Student: The target is the bacteriophage T5 Orf172 DNA-binding domain-containing protein from Lentinula.

Target sequence: MVPLLTVRLSRNRSQIMPKRSSRMLLILYASRRSRPPSLADGPGFLYAFVDRGRRWKIGMSKNFVRRKREWNRQCPSSDRRWMMPVAVKRRRRAESLVHLLLEFWSSDRPRTRCTQCQQTHMEIFEFNEFNADSRLVWESIVHSLLVKASTA

Starting binder: MKLTDNEKELVKAIKEKAKKEGKSVAAVAARVAIKGKYAFALLGLTDKTPEELENMSIEEAKEELKRIIKENPSLKDMLNQVIEFELVEN

Tutor: All the structures and outcomes here are model predictions, untested by experiment.

Student: The first round mutates the binder with F40→L. What does that phenylalanine touch?

Tutor: From helix 2, it rests against the target's L25, L26, L100, L101 and F104. The variant ranks far lower, with no reliable placement on the target. Leucine probably fits this broad hydrophobic patch less well than the ring.

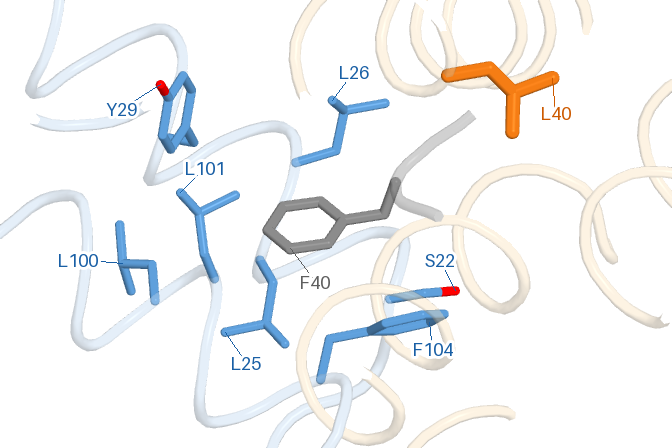
F40→L, superposed on the earlier pose near the target's L25, L26 and F104, with the old side chain gray, the new one orange and target residues blue. These views use one predicted model apiece and draw its polar contacts as dashes; the discussion ignores those that don't recur across predictions.

Student: What about E86→A?

Tutor: E86 lies in a binder loop and has no lasting contact with the target. The mutation is predicted to be very damaging, leaving the binding mode uncertain. The contacts don't explain why.

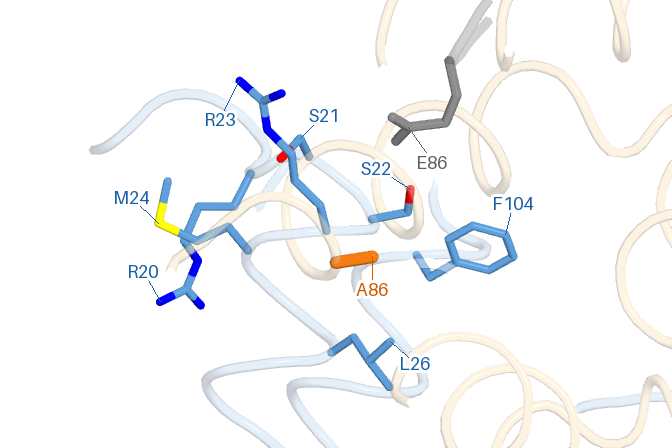
E86→A, superposed on the earlier pose, with the target's R20, R23 and F104.

Student: And E9→W/S74→D?

Tutor: E9 in helix 1 grazes the target's S31, and S74 in helix 5 grazes its S140. Predicted affinity is much lower, and no convincing complex forms. Either the added bulk or the new charge could be responsible.

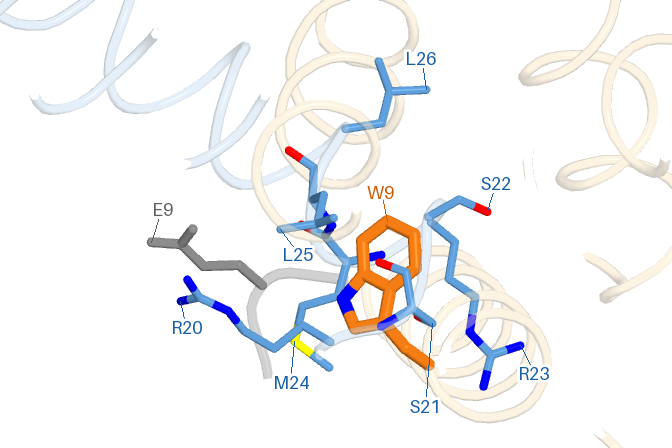
E9→W, superposed on the earlier pose, beside target residues R20 to L26.

Student: How does P50→A fare?

Tutor: This helix 3 proline sits against the target's Y29, A30 and R33. The variant ranks lower and lacks a dependable pose. Proline may supply both a snug surface and a rigid backbone, so the starting design stays.

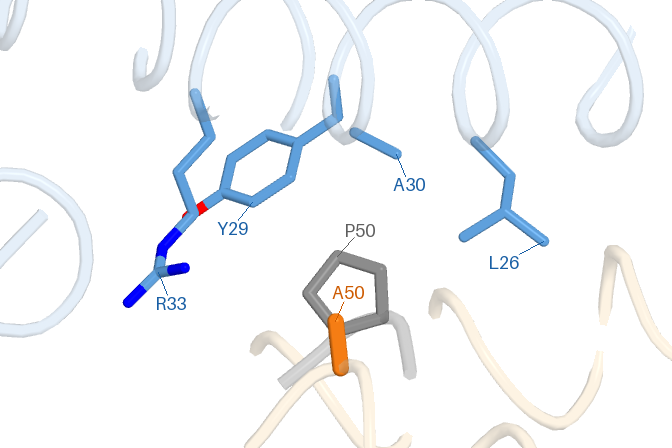
P50→A with the target's Y29, A30 and R33.

Student: What happens with N6→D?

Tutor: N6, in helix 1, only brushes the target's M24 and L28. The variant is predicted to bind much more tightly and becomes the best design so far. D6 settles against both residues, while the binder's E54 gains a salt bridge to R23 and its S74 a hydrogen bond to S140. Negative charge plausibly suits this arginine-rich part of the target, although D6 forms no salt bridge itself.

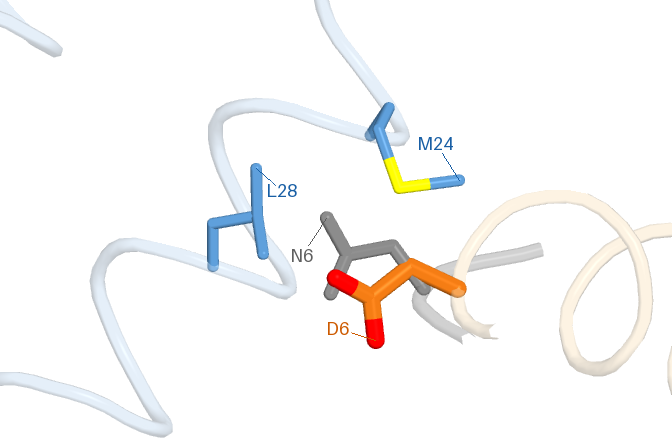
N6→D beside the target's M24 and L28.

Student: With D6 carried forward, what does A41→K do?

Tutor: A41, in helix 2, lies against the target's F104. Lysine is predicted to be severely damaging, and the binder's placement becomes unclear. A long, charged side chain probably fits poorly so close to that ring.

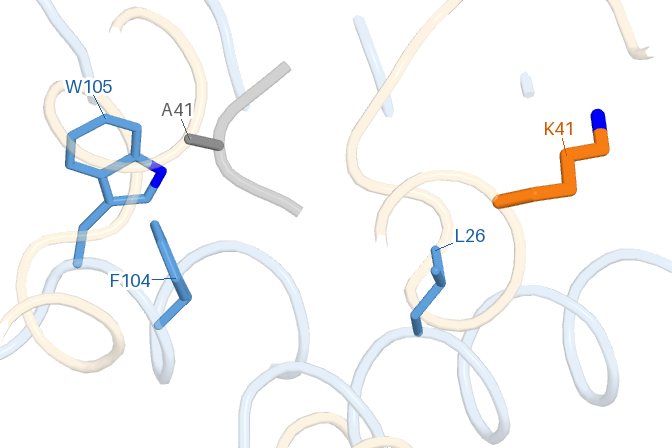
A41→K, superposed on the earlier pose, with the target's L26, F104 and W105.

Student: And A39→F/F40→V?

Tutor: A39 just reaches the target's L26, while F40 covers the leucine patch and F104. The pair ranks lower. F39 leans on L26, and V40 touches S22, L26 and F104 but misses L25, L100 and L101. Reduced coverage may be the cost, though the mutations aren't separated and the binder's E54 also loses its salt bridge.

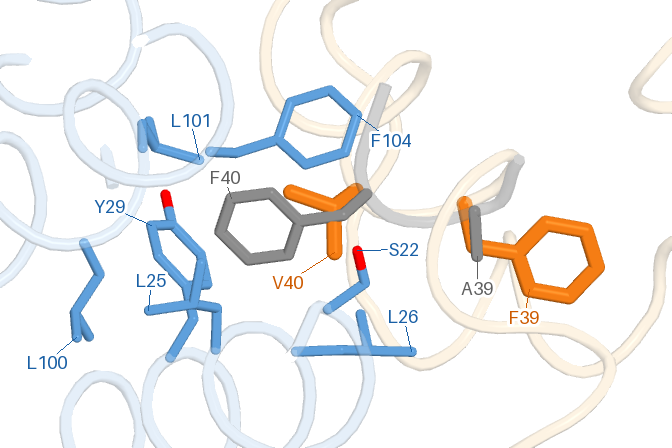
A39→F/F40→V among the target's S22, L25, L26, L101 and F104.

Student: What about L10→M?

Tutor: L10, in helix 1, contacts the target's R23, M24 and I27. Predicted affinity is lower. Methionine keeps the same partners, and the binder's D6 gains salt bridges to R20 and R32, but E54 loses its bridge to R23. Perhaps leucine holds the region in a more favorable arrangement.

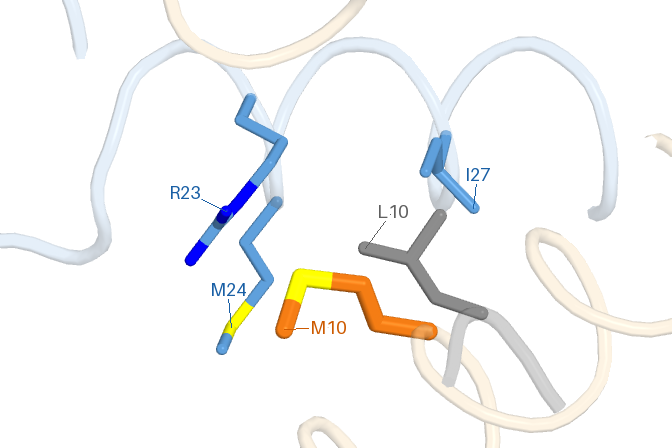
L10→M with the target's R23, M24 and I27, the old binder superposed on the new pose.

Student: How does I83→V compare?

Tutor: I83 is a loop residue resting on the target's F104. The mutation is predicted to be tolerated, ranking about level. Valine hardly reaches F104, and the binder's S74 and L75 lose contacts with S140 and I141, so these seem dispensable here. I83 stays.

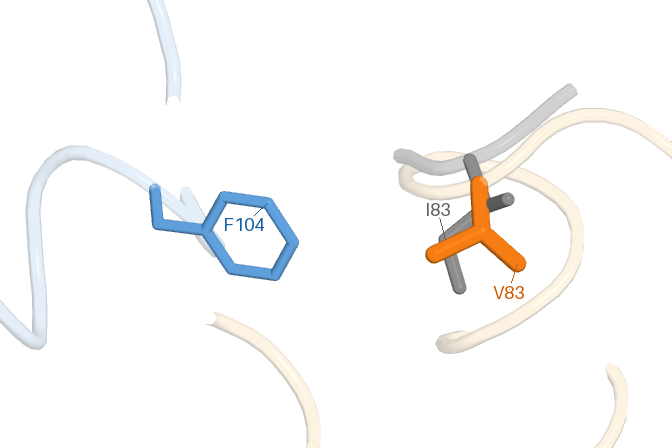
I83→V next to the target's F104.

Student: What does S74→N/M78→H bring?

Tutor: In helix 5, S74 hydrogen-bonds to the target's S140, and M78 nestles among its W105, F130 and I141. The variant is predicted to bind far more weakly. N74 moves onto L136, while H78 hydrogen-bonds to E129 and the W105 backbone but leaves I141. Those bonds may not repay putting a polar ring in a greasy site, though N74 could share the blame.

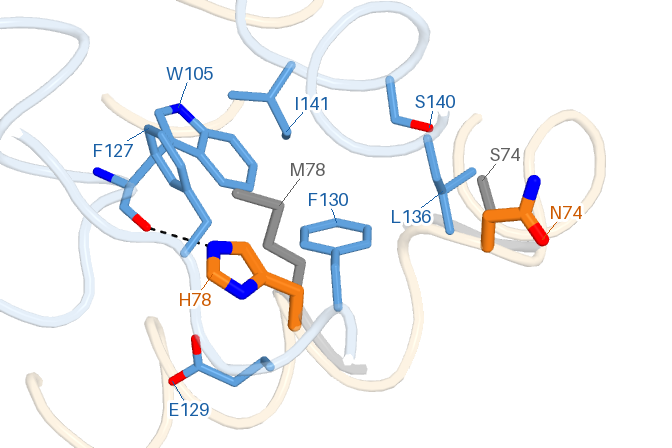
S74→N/M78→H with the target's W105, E129, F130, L136, S140 and I141.

Student: And E54→I?

Tutor: E54, in helix 3, forms the salt bridge with the target's R23. This variant ranks lower. Isoleucine lies against L26 instead, and helix 5 loses contacts with I141 and F130. The hydrophobic contact apparently cannot replace the charge pair.

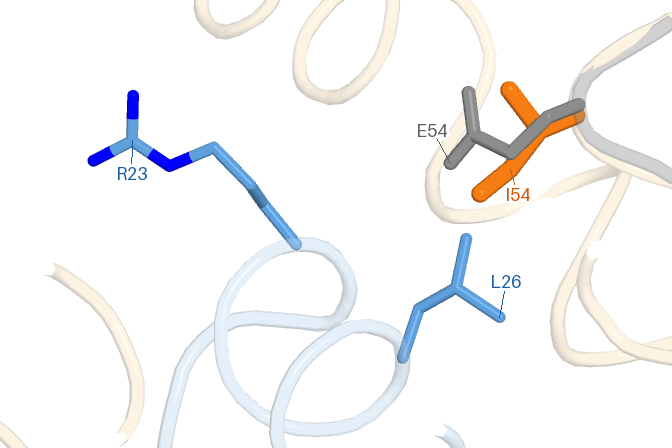
E54→I with the target's R23 and L26.

Student: What happens with F40→M/M78→F?

Tutor: F40 occupies the target's leucine patch beside F104, and M78 touches its W105, F130 and I141. Predicted affinity is higher, making this the best design so far. M40 gives up L100 but adds S22, and F78 keeps methionine's partners while adding V137 and S140. The binder's D77 and Q81 also reach F130 and the F127 backbone. A flexible chain at 40 and a broader ring at 78 may fit better, but neither can be credited alone.

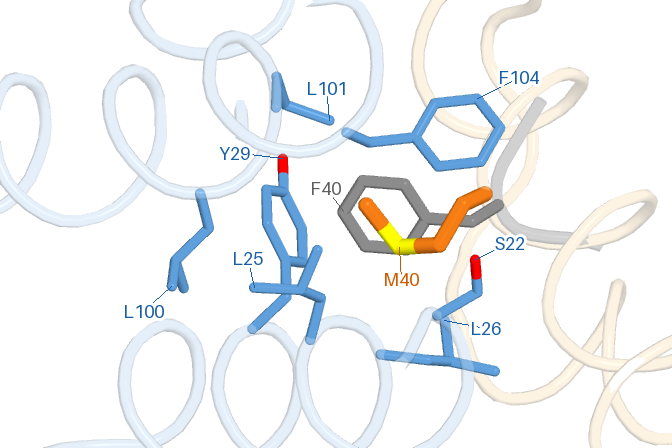
F40→M among the target's S22, L25, L26, L100, L101 and F104.

Student: Now carrying D6, M40 and F78, how does the binder take M1→R/A41→S?

Tutor: Its M1 has no stable target contact, while A41 now touches the target's F104 and W105. The variant ranks far lower, with no trustworthy pose. A hydroxyl may be unwelcome against those rings, but an effect of the arginine can't be excluded.

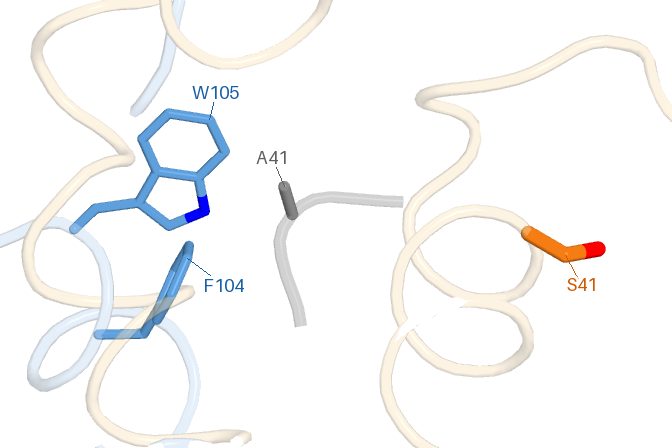
A41→S, superposed on the earlier pose, with the target's F104 and W105.

Student: And M40→F/L43→Y?

Tutor: M40 fills the target's leucine patch. L43, also in helix 2, contacts its Y29 and L101, and both touches K148 and makes a backbone hydrogen bond to it. The pair is predicted to be highly damaging, and the pose becomes doubtful. Earlier designs accommodate F40, so crowding by tyrosine is a suspect, though F40 might also sit badly alongside F78.

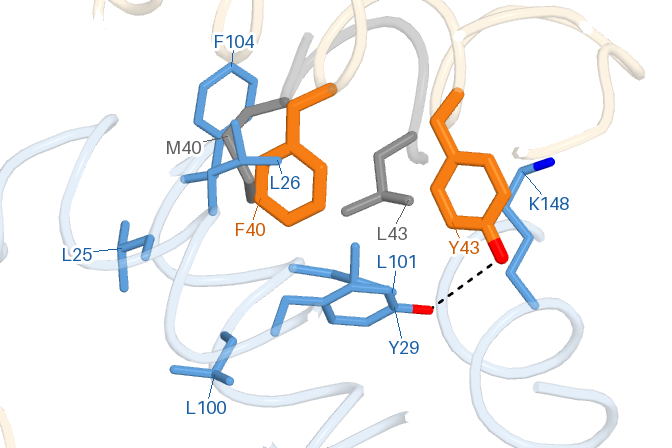
M40→F/L43→Y with the target's L25, L26, Y29, L101, F104 and K148.

Student: What about L75→H/V82→Q?

Tutor: In helix 5, L75 touches the target's S140 and I141, and V82 its F104 and W105. Predicted affinity is essentially unchanged. H75 leaves I141 but hydrogen-bonds to the S140 backbone. Q82 stays against both rings and adds hydrogen bonds to K19 and the backbones of W105 and S106. These bonds may just offset the cost of shedding water from polar groups. The pair isn't kept.

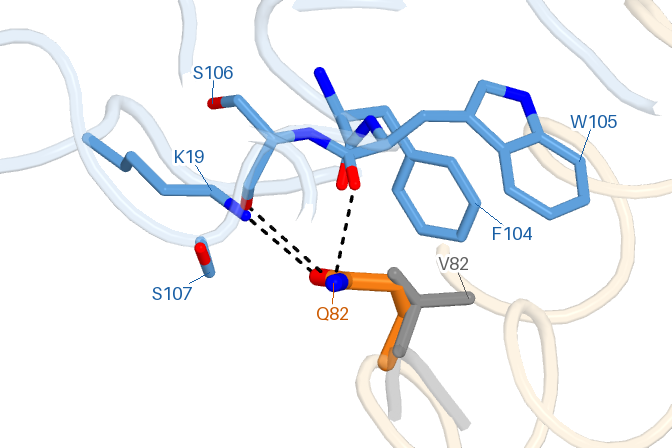
V82→Q with the target's K19, F104, W105 and S106.

Student: How does V32→E fare?

Tutor: V32, in helix 2, rests against the target's R23. Glutamate is predicted to be advantageous, giving a new best design so far. E32 makes a salt bridge and a backbone hydrogen bond with R23, and touches L4. The binder's D6 also reaches L9 and S10, and its E54 reaches L5. The likely gain comes from matching the arginine's charge, perhaps helped by engaging the target's N-terminal stretch.

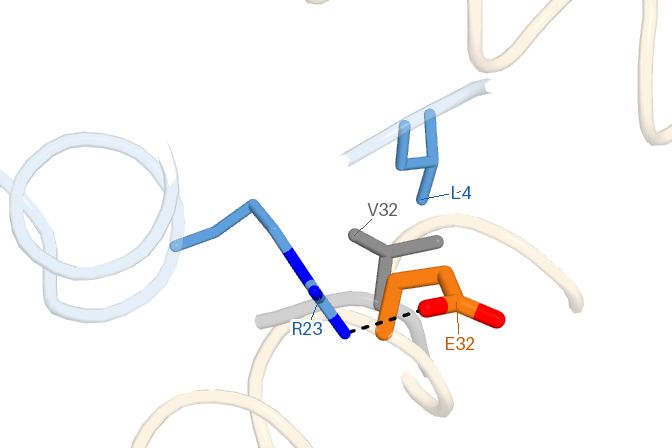
V32→E beside the target's L4 and R23.

Student: With E32 retained, what does M40→E do?

Tutor: M40 contacts the target's S22, L25, L26, L101 and F104. The variant is predicted to bind much more weakly and has no well-defined pose. Burying a carboxylate among those leucines is probably too costly.

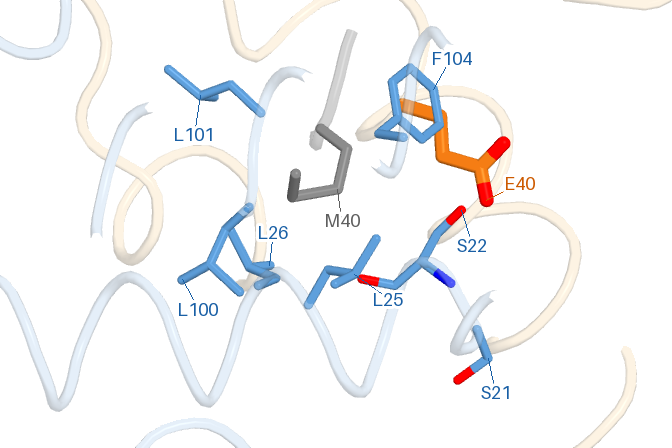
M40→E, superposed on the earlier pose, with the target's S22, L25, L26, L101 and F104.

Student: And A41→M/E54→F?

Tutor: A41 sits against the target's F104 and W105, while E54 touches its L5 and pairs with R23. The variant ranks lower. M41 keeps only F104, and F54 spreads over R23, L26, I27 and A30 without a salt bridge. The binder's K17 ends up near the like-charged R23, and its D6 and E32 lose contacts with the target's N-terminal stretch. Losing the acid probably hurts, as with isoleucine, but M41 may contribute.

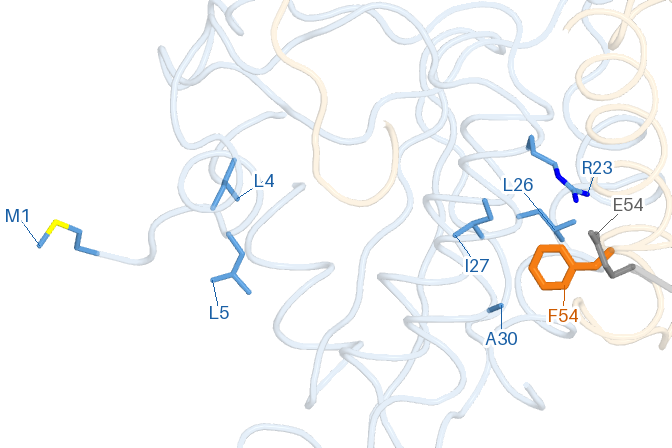
A41→M/E54→F, centered on position 54, with the target's L5, R23, L26, I27 and A30.

Student: Which design comes out best overall?

Tutor: The one carrying N6→D/V32→E/F40→M/M78→F. It ranks far higher than the start, and its interface is predicted with confidence.

Final sequence: MKLTDDEKELVKAIKEKAKKEGKSVAAVAAREAIKGKYAMALLGLTDKTPEELENMSIEEAKEELKRIIKENPSLKDFLNQVIEFELVEN

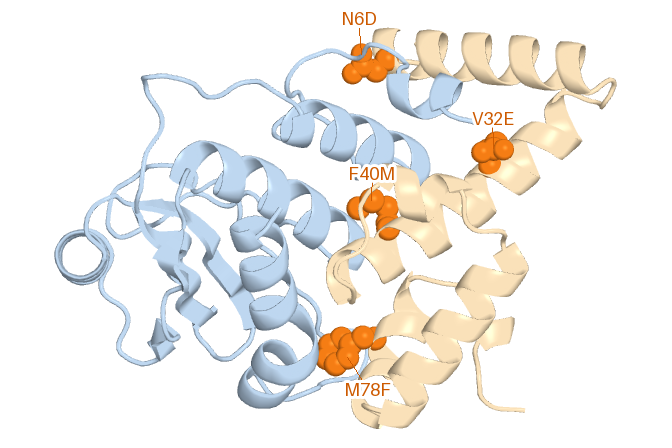
The final complex, with the target pale blue, the binder pale orange and side chains that differ from the start as orange spheres.

Student: So what does this target want from a binder?

Tutor: The predictions favor a hydrophobic center with acids at its edge. Binder position 40 covers the target's L25, L26, L101 and F104, with phenylalanine or, together with F78, methionine. Greasiness alone isn't enough there, since leucine fares badly. Small, nonpolar A41 suits the target's F104 and W105, and binder F78 spans its W105, F130, V137 and I141. The binder's L43 and P50 are worth keeping against Y29, as is its L10 against R23 and M24.

At the edge, the predictions favor aspartate at binder position 6 and glutamates at 32 and 54, the latter pair meeting the target's R23. Binder positions 75, 82 and 83 look more forgiving.

They argue against charge at 40 or 41 and against replacing E54 with a hydrophobic residue. With less certainty, because those mutations come in pairs, they also disfavor a polar ring at 78 and extra bulk at 43. Finally, E86→A cautions against assuming that a residue without steady target contacts is free to change.